# Minibinder mutants against a Halopelagius protein

The target was a halobacterial output domain-containing protein from Halopelagius.

Target sequence: MNSPNENSNYRPSVAVVEHVAEHLDSDPLALKPLSNAIDPDVLDTFAETGSVAPDSELRFSYLGCDVVVFGDGRVQLSQADDAGDSSDRDE

Starting binder: GIYNPGKIELNLPLSKDAIPKAILEKGIFTFYAKYKDKEEIGVFDLEKDPSLTIEFGGITLRIYKSPYIFKNPTKILKIFIKFAKKLKKLIN

Predicted starting complex, target first:
């Protein structure tokens, strides 16, 4: 509907790797495998359309990042060494 | 070895009265589910226990130790997600 992640090719497992790589300023292909932390198929099954409520949460740690995947497929890094980037105003 | 992910938490609000939760940590799967006046708490040690059986809300969840789960314990979470989907059908 109005979700920013309503792409038919969207895979939460891929999004997790991309978010963590961006946070670590690293190439996604150079990261240790996500499967060491969680089965990527579990993430994709969890966030499958119509599977669970949109506000459902799957929380895990991957490469020192605290990751939250929501039932609607959104990915959020909930813990960062520097969460206070106050110089970037968006509104 | 590499089978030792950190703590994984799963919260599956199905309604205001049915919020199954699961935690997988160090090869131990725990879950909590409440529906109507019934409450179920379970613990499944993937190394020591041969199986886990839960009867809740008229639905039976059975999890057996298998080579597939043993190699990647997080697979058990997929089974629990499917169980929560069955509970959702009961709740409306």
């Amino acid at each position: 509907m109005n979700s920013p992640n309503e792409n038919s090719n969207y895979r939460p497992s891929v999004a997790v790797v991309e978010h963590v790589a961006e946070h670590l300023d690293s190439d996604p292909l150079a990261l240790k495998p996500l499967s060491n932390a969680i089965d990527p198929d579990v993430l994709d099954t969890f966030a499958e359309t119509g599977s669970v409520a949109p506000d459902s949460e799957l929380r895990f740690s991957y490469l020192g990042c605290d990751v939250v995947v929501f039932g609607d497929g959104r990915v959020q890094l909930s813990q960062a060494d520097d969460a206070g980037d106050s110089s970037d105003r968006d509104e | 070895g590499i089978y030792n992910p950190g703590k994984i938490e799963l919260n599956l609000p199905l309604s205001k009265d049915a919020i199954p939760k699961a935690i997988l940590e160090k090869g131990i799967f725990t879950f909590y589910a409440k529906y109507k006046d019934k409450e179920e708490i379970g613990v499944f040690d993937l190394e020591k226990d041969p199986s886990l059986t839960i009867e809740f809300g008229g639905i039976t969840l059975r999890i057996y130790k298998s080579p597939y789960i043993f190699k990647n314990p997080t697979k058990i979470l997929k089974i629990f997600i499917k169980f929560a989907k069955k509970l959702k059908k009961l709740i409306n």

All structures and binding outcomes below were predicted by computation, not measured.

## The first strand and nearby loops

The first mutant was P5→I + L12→I. Binder P5 had rested on target A37, and L12 on target F46 and V52. The pair was predicted to bind better and became the parent. I5 only grazed target N36 and A37, while I12 kept V52, so the contacts did not explain the gain.

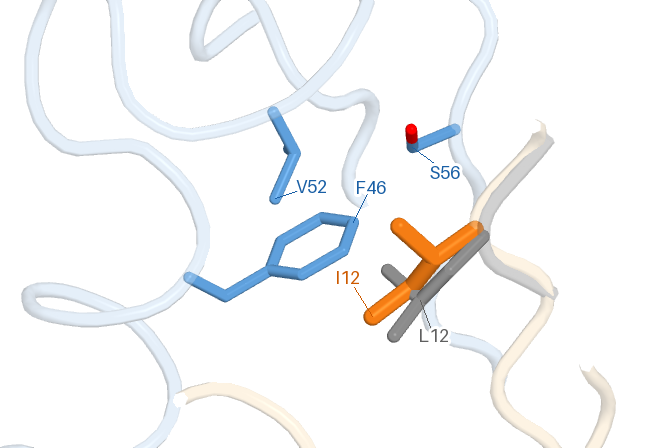
L12→I beside target F46, V52 and S56, with the old side chain gray, the new one orange and target residues blue. Each close-up shows one of several predicted models, with close polar atoms joined by dashes; the description keeps to bonds found in a majority of the models.

K7→H + N72→G replaced binder residues that brushed target R59, F60 and S61, and target D39, respectively. The mutant scored far below the parent and was dropped. No reliable binding mode emerged. Such light contacts hardly explained this, though glycine may have loosened the approach to helix 2.

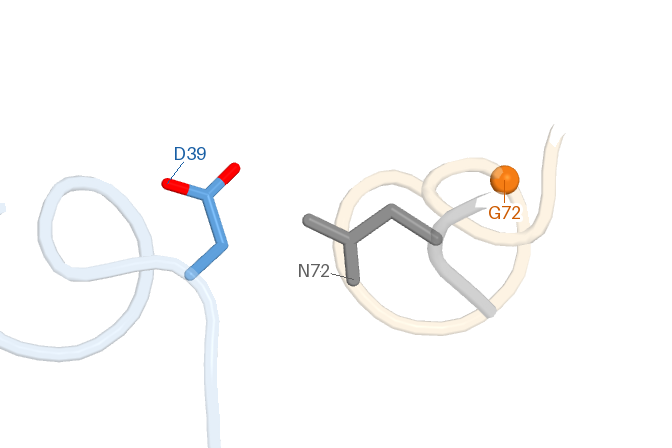
N72→G near target D39, overlaid on the parent's pose.

In P13→H + I81→S, the binder's proline had lain against target S56 and its isoleucine against target F46. These mutations were expected to hurt greatly and were not kept. The binder could not be placed with confidence, perhaps because serine offered F46 little nonpolar surface or the strand lost proline's rigidity.

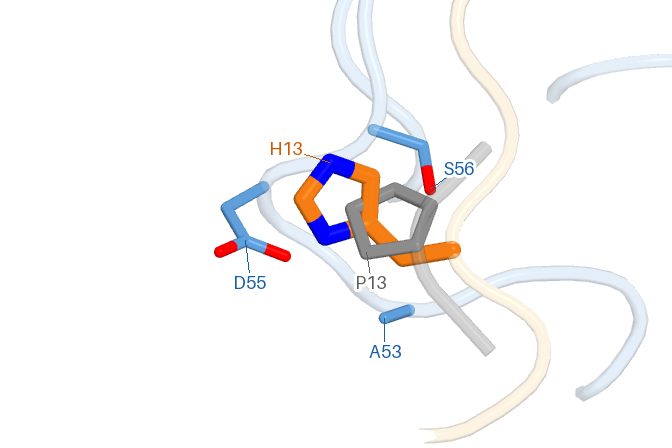
P13→H with target A53, D55 and S56.

## Helix 2 and the binder's body

G57→L + K75→F altered a binder loop glycine with no steady target contact and a lysine salt-bridged to target D39. It was predicted to stabilize the complex and became the parent. Neither new residue held the target, but binder I12 gained target S56 and P13 gained target D55, suggesting an indirect effect.

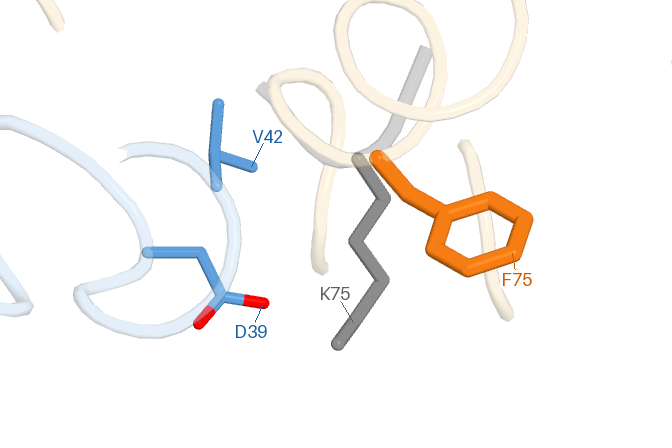
K75→F near target D39 and V42.

F70→K + I79→P + L90→F changed binder helix residues that made no lasting contact with the target. Predicted binding was far worse, and the parent stood. There was no dependable pose. Proline within a helix removes a backbone hydrogen bond and may have distorted helix 2, although the other mutations could have contributed.

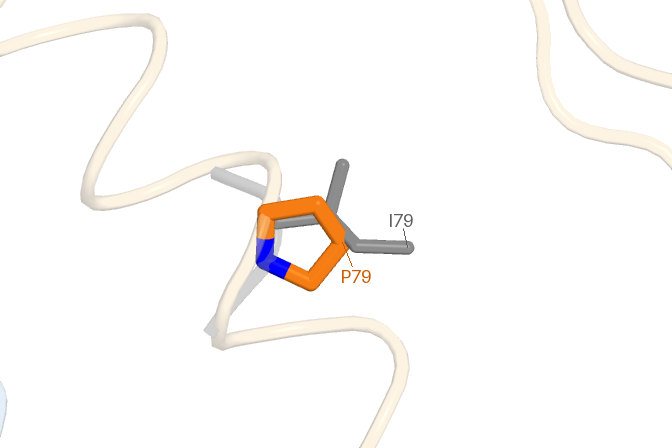
I79→P overlaid on the parent's pose, with no target residue close enough to draw.

Neither binder residue replaced in E55→D + F75→K had engaged the target steadily. The mutant scored level with the parent and was not adopted. K75 regained its salt bridge to target D39, while binder I12 lost target S56. The bridge thus appeared optional.

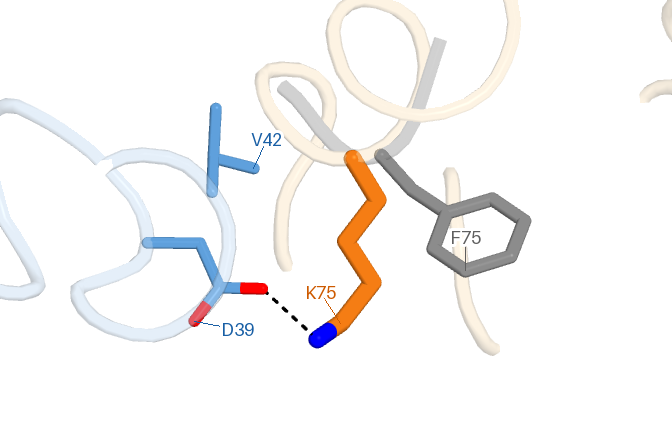
F75→K beside target D39 and V42.

## The strand pairing and the helical face

N11→T + I12→S acted on the binder's first strand, where N11 formed a backbone hydrogen bond with target E57 and I12 touched target F46, V52 and S56. Predicted binding was essentially unchanged, so the parent remained. T11 kept the backbone bond, which needs no particular side chain. S12 hydrogen-bonded to S56, possibly offsetting the lost nonpolar contacts.

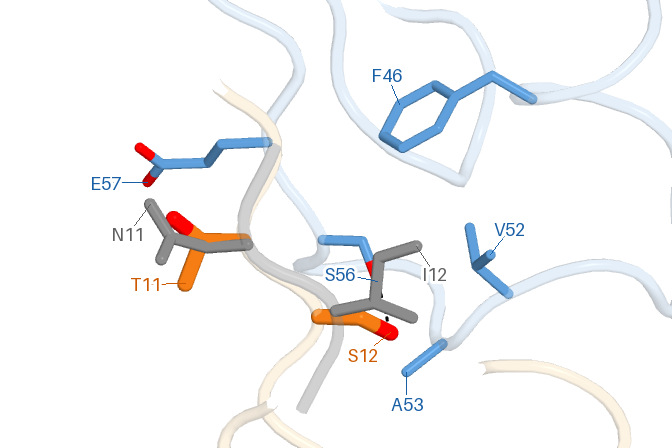
N11→T + I12→S with target F46, V52, S56 and E57.

Next came L10→G + N11→D + K78→R. Binder L10 had nestled against target F46 and L58, N11 had paired with target E57, and K78 had bridged to target D41 while touching V42. The mutant was predicted to destabilize the complex severely and was discarded. Its pose was uncertain. Glycine may have left a hydrophobic cavity, and aspartate may have repelled E57.

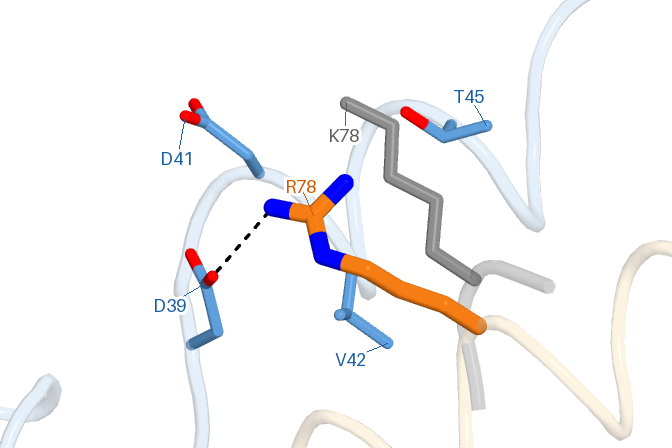
K78→R with target D39, D41, V42 and T45.

T74→Y + L77→K changed helix 2. Binder T74 had touched target I38 and hydrogen-bonded to the D39 backbone, and L77 had leaned on target V42. Scoring far below the parent, the mutant was set aside. No credible complex was modelled; tyrosine may have been too bulky, or lysine too polar beside valine.

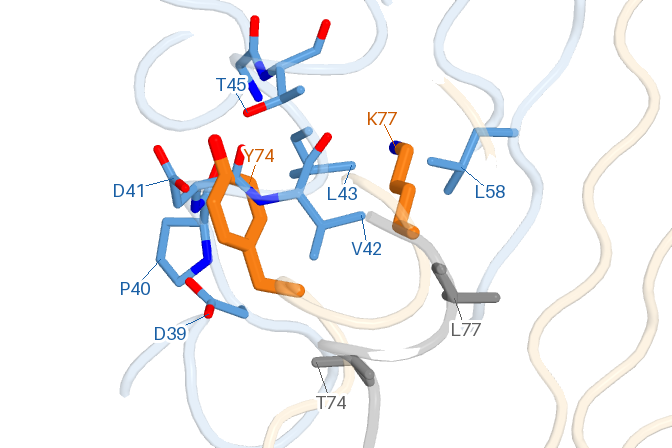
T74→Y + L77→K overlaid on the parent's pose, near target D39, V42 and L58.

E9→D + K78→D involved binder E9, backbone-paired with target R59, and K78, which contacted target D41 and V42. The pair was expected to hurt substantially and was rejected. D9 kept the backbone bond, but D78 lost the salt bridge and only skimmed target V42 and T45. Its short, acidic side chain may have fitted poorly near D41, and aspartate also favors strands and helices only weakly.

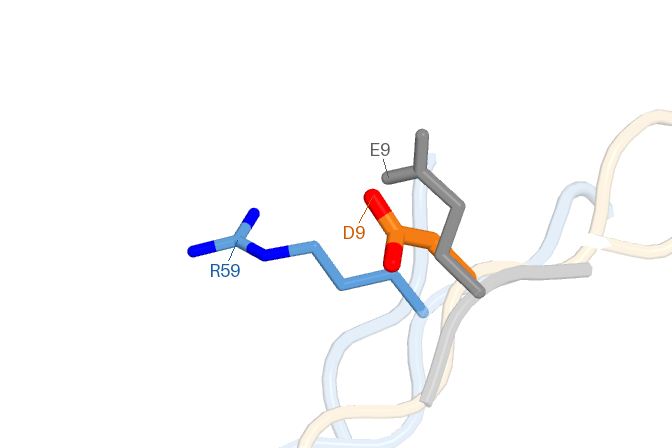
E9→D beside target R59.

With E9→N + L10→K, the binder residues at stake were those paired with target R59 and seated against target F46 and L58. The mutant was predicted to bind far worse and went no further. Its placement was unreliable. As with glycine at position 10, loss of the hydrophobic leucine was a plausible but unisolated cause.

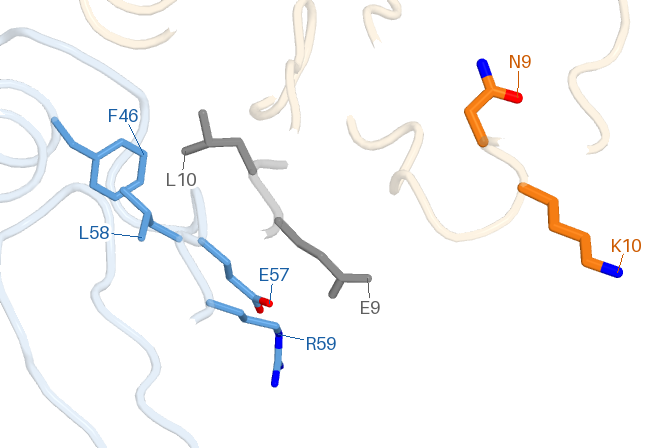
E9→N + L10→K overlaid on the parent's pose, with target F46, E57, L58 and R59.

K38→I + P67→E + F75→K replaced binder residues that all lacked steady target contacts. This mutant scored above the parent and succeeded it. K75 again bridged to target D39, and binder N72 reached target D39 and the S35 backbone, while P13 lost target D55. Since restoring K75 alongside E55→D had brought no gain, the bridge alone probably did not account for this one.

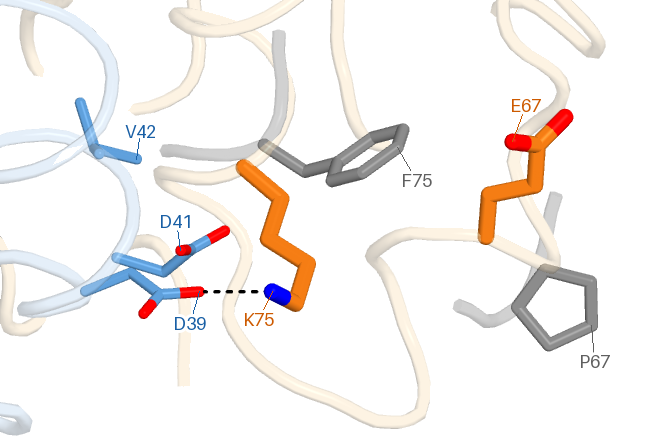
F75→K + P67→E with target D39, D41 and V42.

In I8→K + E9→R + N11→D, binder I8 had sat against target I38 and F60, while E9 and N11 had paired with the target strand. The complex was predicted to be strongly destabilized, and the parent was retained. No trustworthy pose was found. Each new charge looked ill-placed: lysine on a hydrophobic patch, arginine by target R59 and aspartate by target E57.

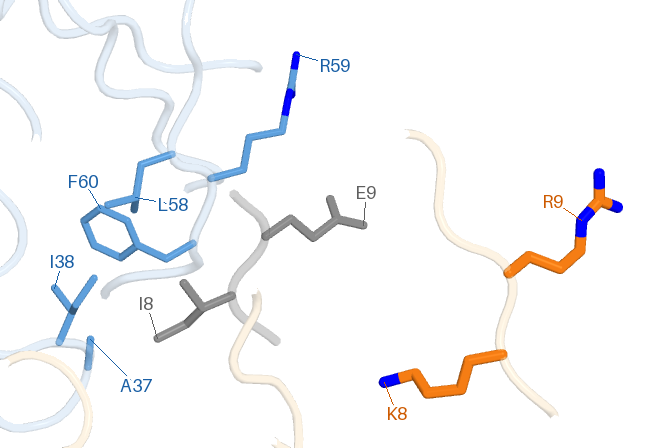
I8→K + E9→R overlaid on the parent's pose, with target I38, R59 and F60.

I8→V + I12→V + I81→V shortened binder side chains that touched target I38 and F60, F46 and V52, and F46, respectively. The mutant scored far lower and was abandoned. V8 lost target I38, and V12 exchanged F46 for S56, although V81 kept F46. Binder L77 also lost target V42, and K85 its hydrogen bond to target S51. The smaller residues probably underfilled the interface together.

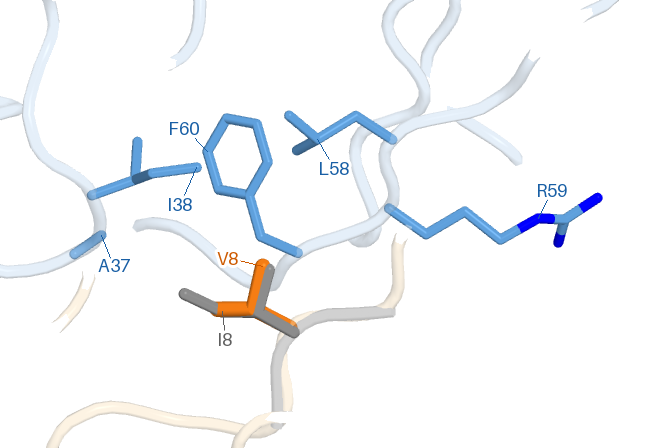
I8→V with target I38, L58 and F60.

## The rim and outlying positions

Before I5→F + K78→E, binder I5 had grazed target N36 and A37, and K78 had bridged to target D41 and touched V42 and T45. The mutations were expected neither to help nor to hurt and were not retained. F5 formed a backbone bond with N36 and rested on A37, and E78 hydrogen-bonded to T45. These gains may have balanced the loss of the D41 bridge and of binder K85's bonds to target E48 and S51. Negative charge at position 78 was therefore unlikely to explain the earlier aspartate result by itself.

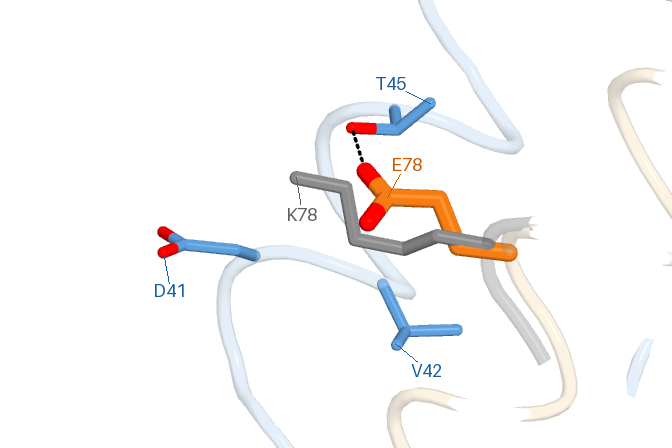
K78→E with target D41, V42 and T45.

P20→A + A33→L + P50→E changed binder positions with no stable target contact. Predicted to bind better, it became the parent. The new residues stayed off the target, but binder K78 settled against target D41 and K85 against target V52, while N72 and L77 lost their contacts. Alanine restores a backbone amide and leucine adds nonpolar bulk, so a better-supported fold was one possible reason.

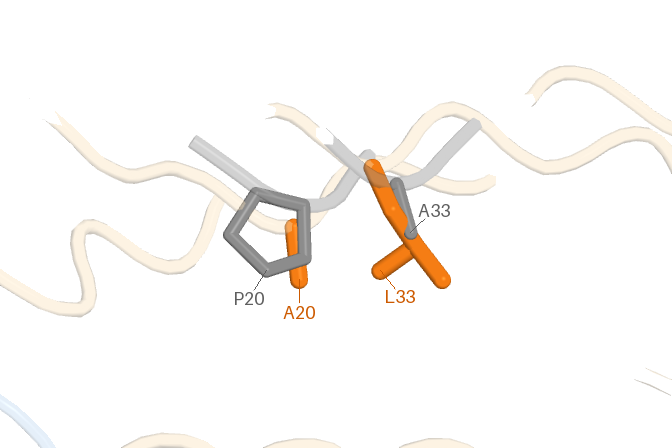
P20→A + A33→L, with no target residue close enough to draw.

I5→P + I38→K reverted binder I5, which skimmed target N36 and A37, and binder I38, which had no steady contact. The mutant scored about the same, and the parent was kept. P5 merely brushed target S61 and K38 stayed clear, suggesting that neither isoleucine was essential.

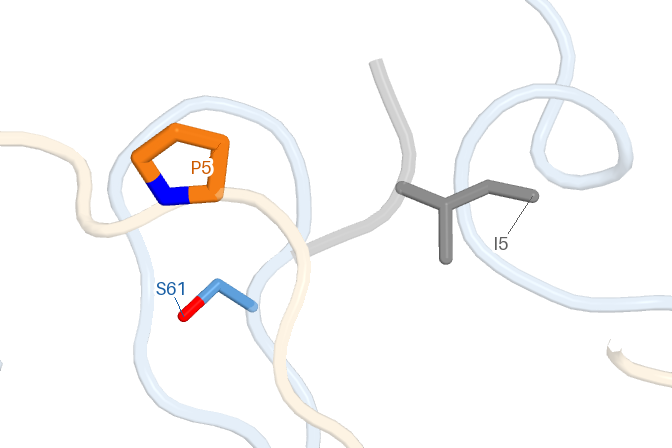
I5→P near target S61, with the parent overlaid on the new pose.

## The interface as a whole

The best design carried P5→I + L12→I + P20→A + A33→L + K38→I + P50→E + G57→L + P67→E. It was predicted to bind far better than the starting binder, with a confidently modelled interface.

Final binder: GIYNIGKIELNIPLSKDAIAKAILEKGIFTFYLKYKDIEEIGVFDLEKDESLTIEFLGITLRIYKSEYIFKNPTKILKIFIKFAKKLKKLIN

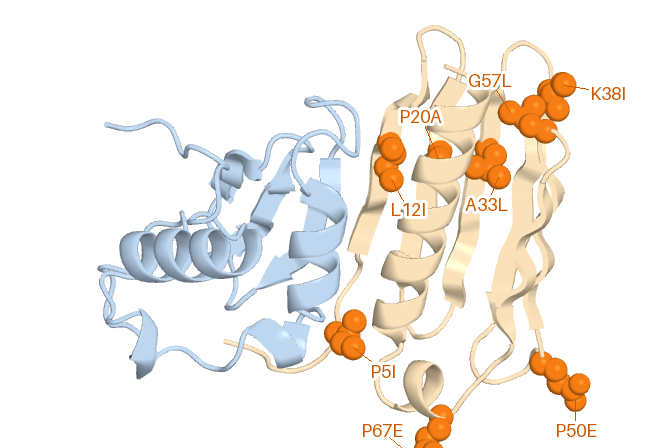
The final complex, with the target pale blue, the binder pale orange and side chains differing from the start as orange spheres.

The predictions favored a binder strand paired through the backbones of positions 9 and 11 with target R59 and E57. They also favored full-sized aliphatic side chains: binder I8 against target I38 and F60, L10 against F46 and L58, and I81 against F46. Position 12 accepted isoleucine or a hydrogen-bonding serine.

On helix 2, the favored design placed a compact T74 at the target's D39 backbone, and lysines 75, 78 and 85 against target D39, D41 and E48. No single salt bridge appeared indispensable, and most retained mutations lay outside the contact surface.

Although no mutation was tested alone, the predictions argued against shrinking or charging the hydrophobic anchors, placing like charges across the paired strands, crowding position 74, and introducing proline into helix 2.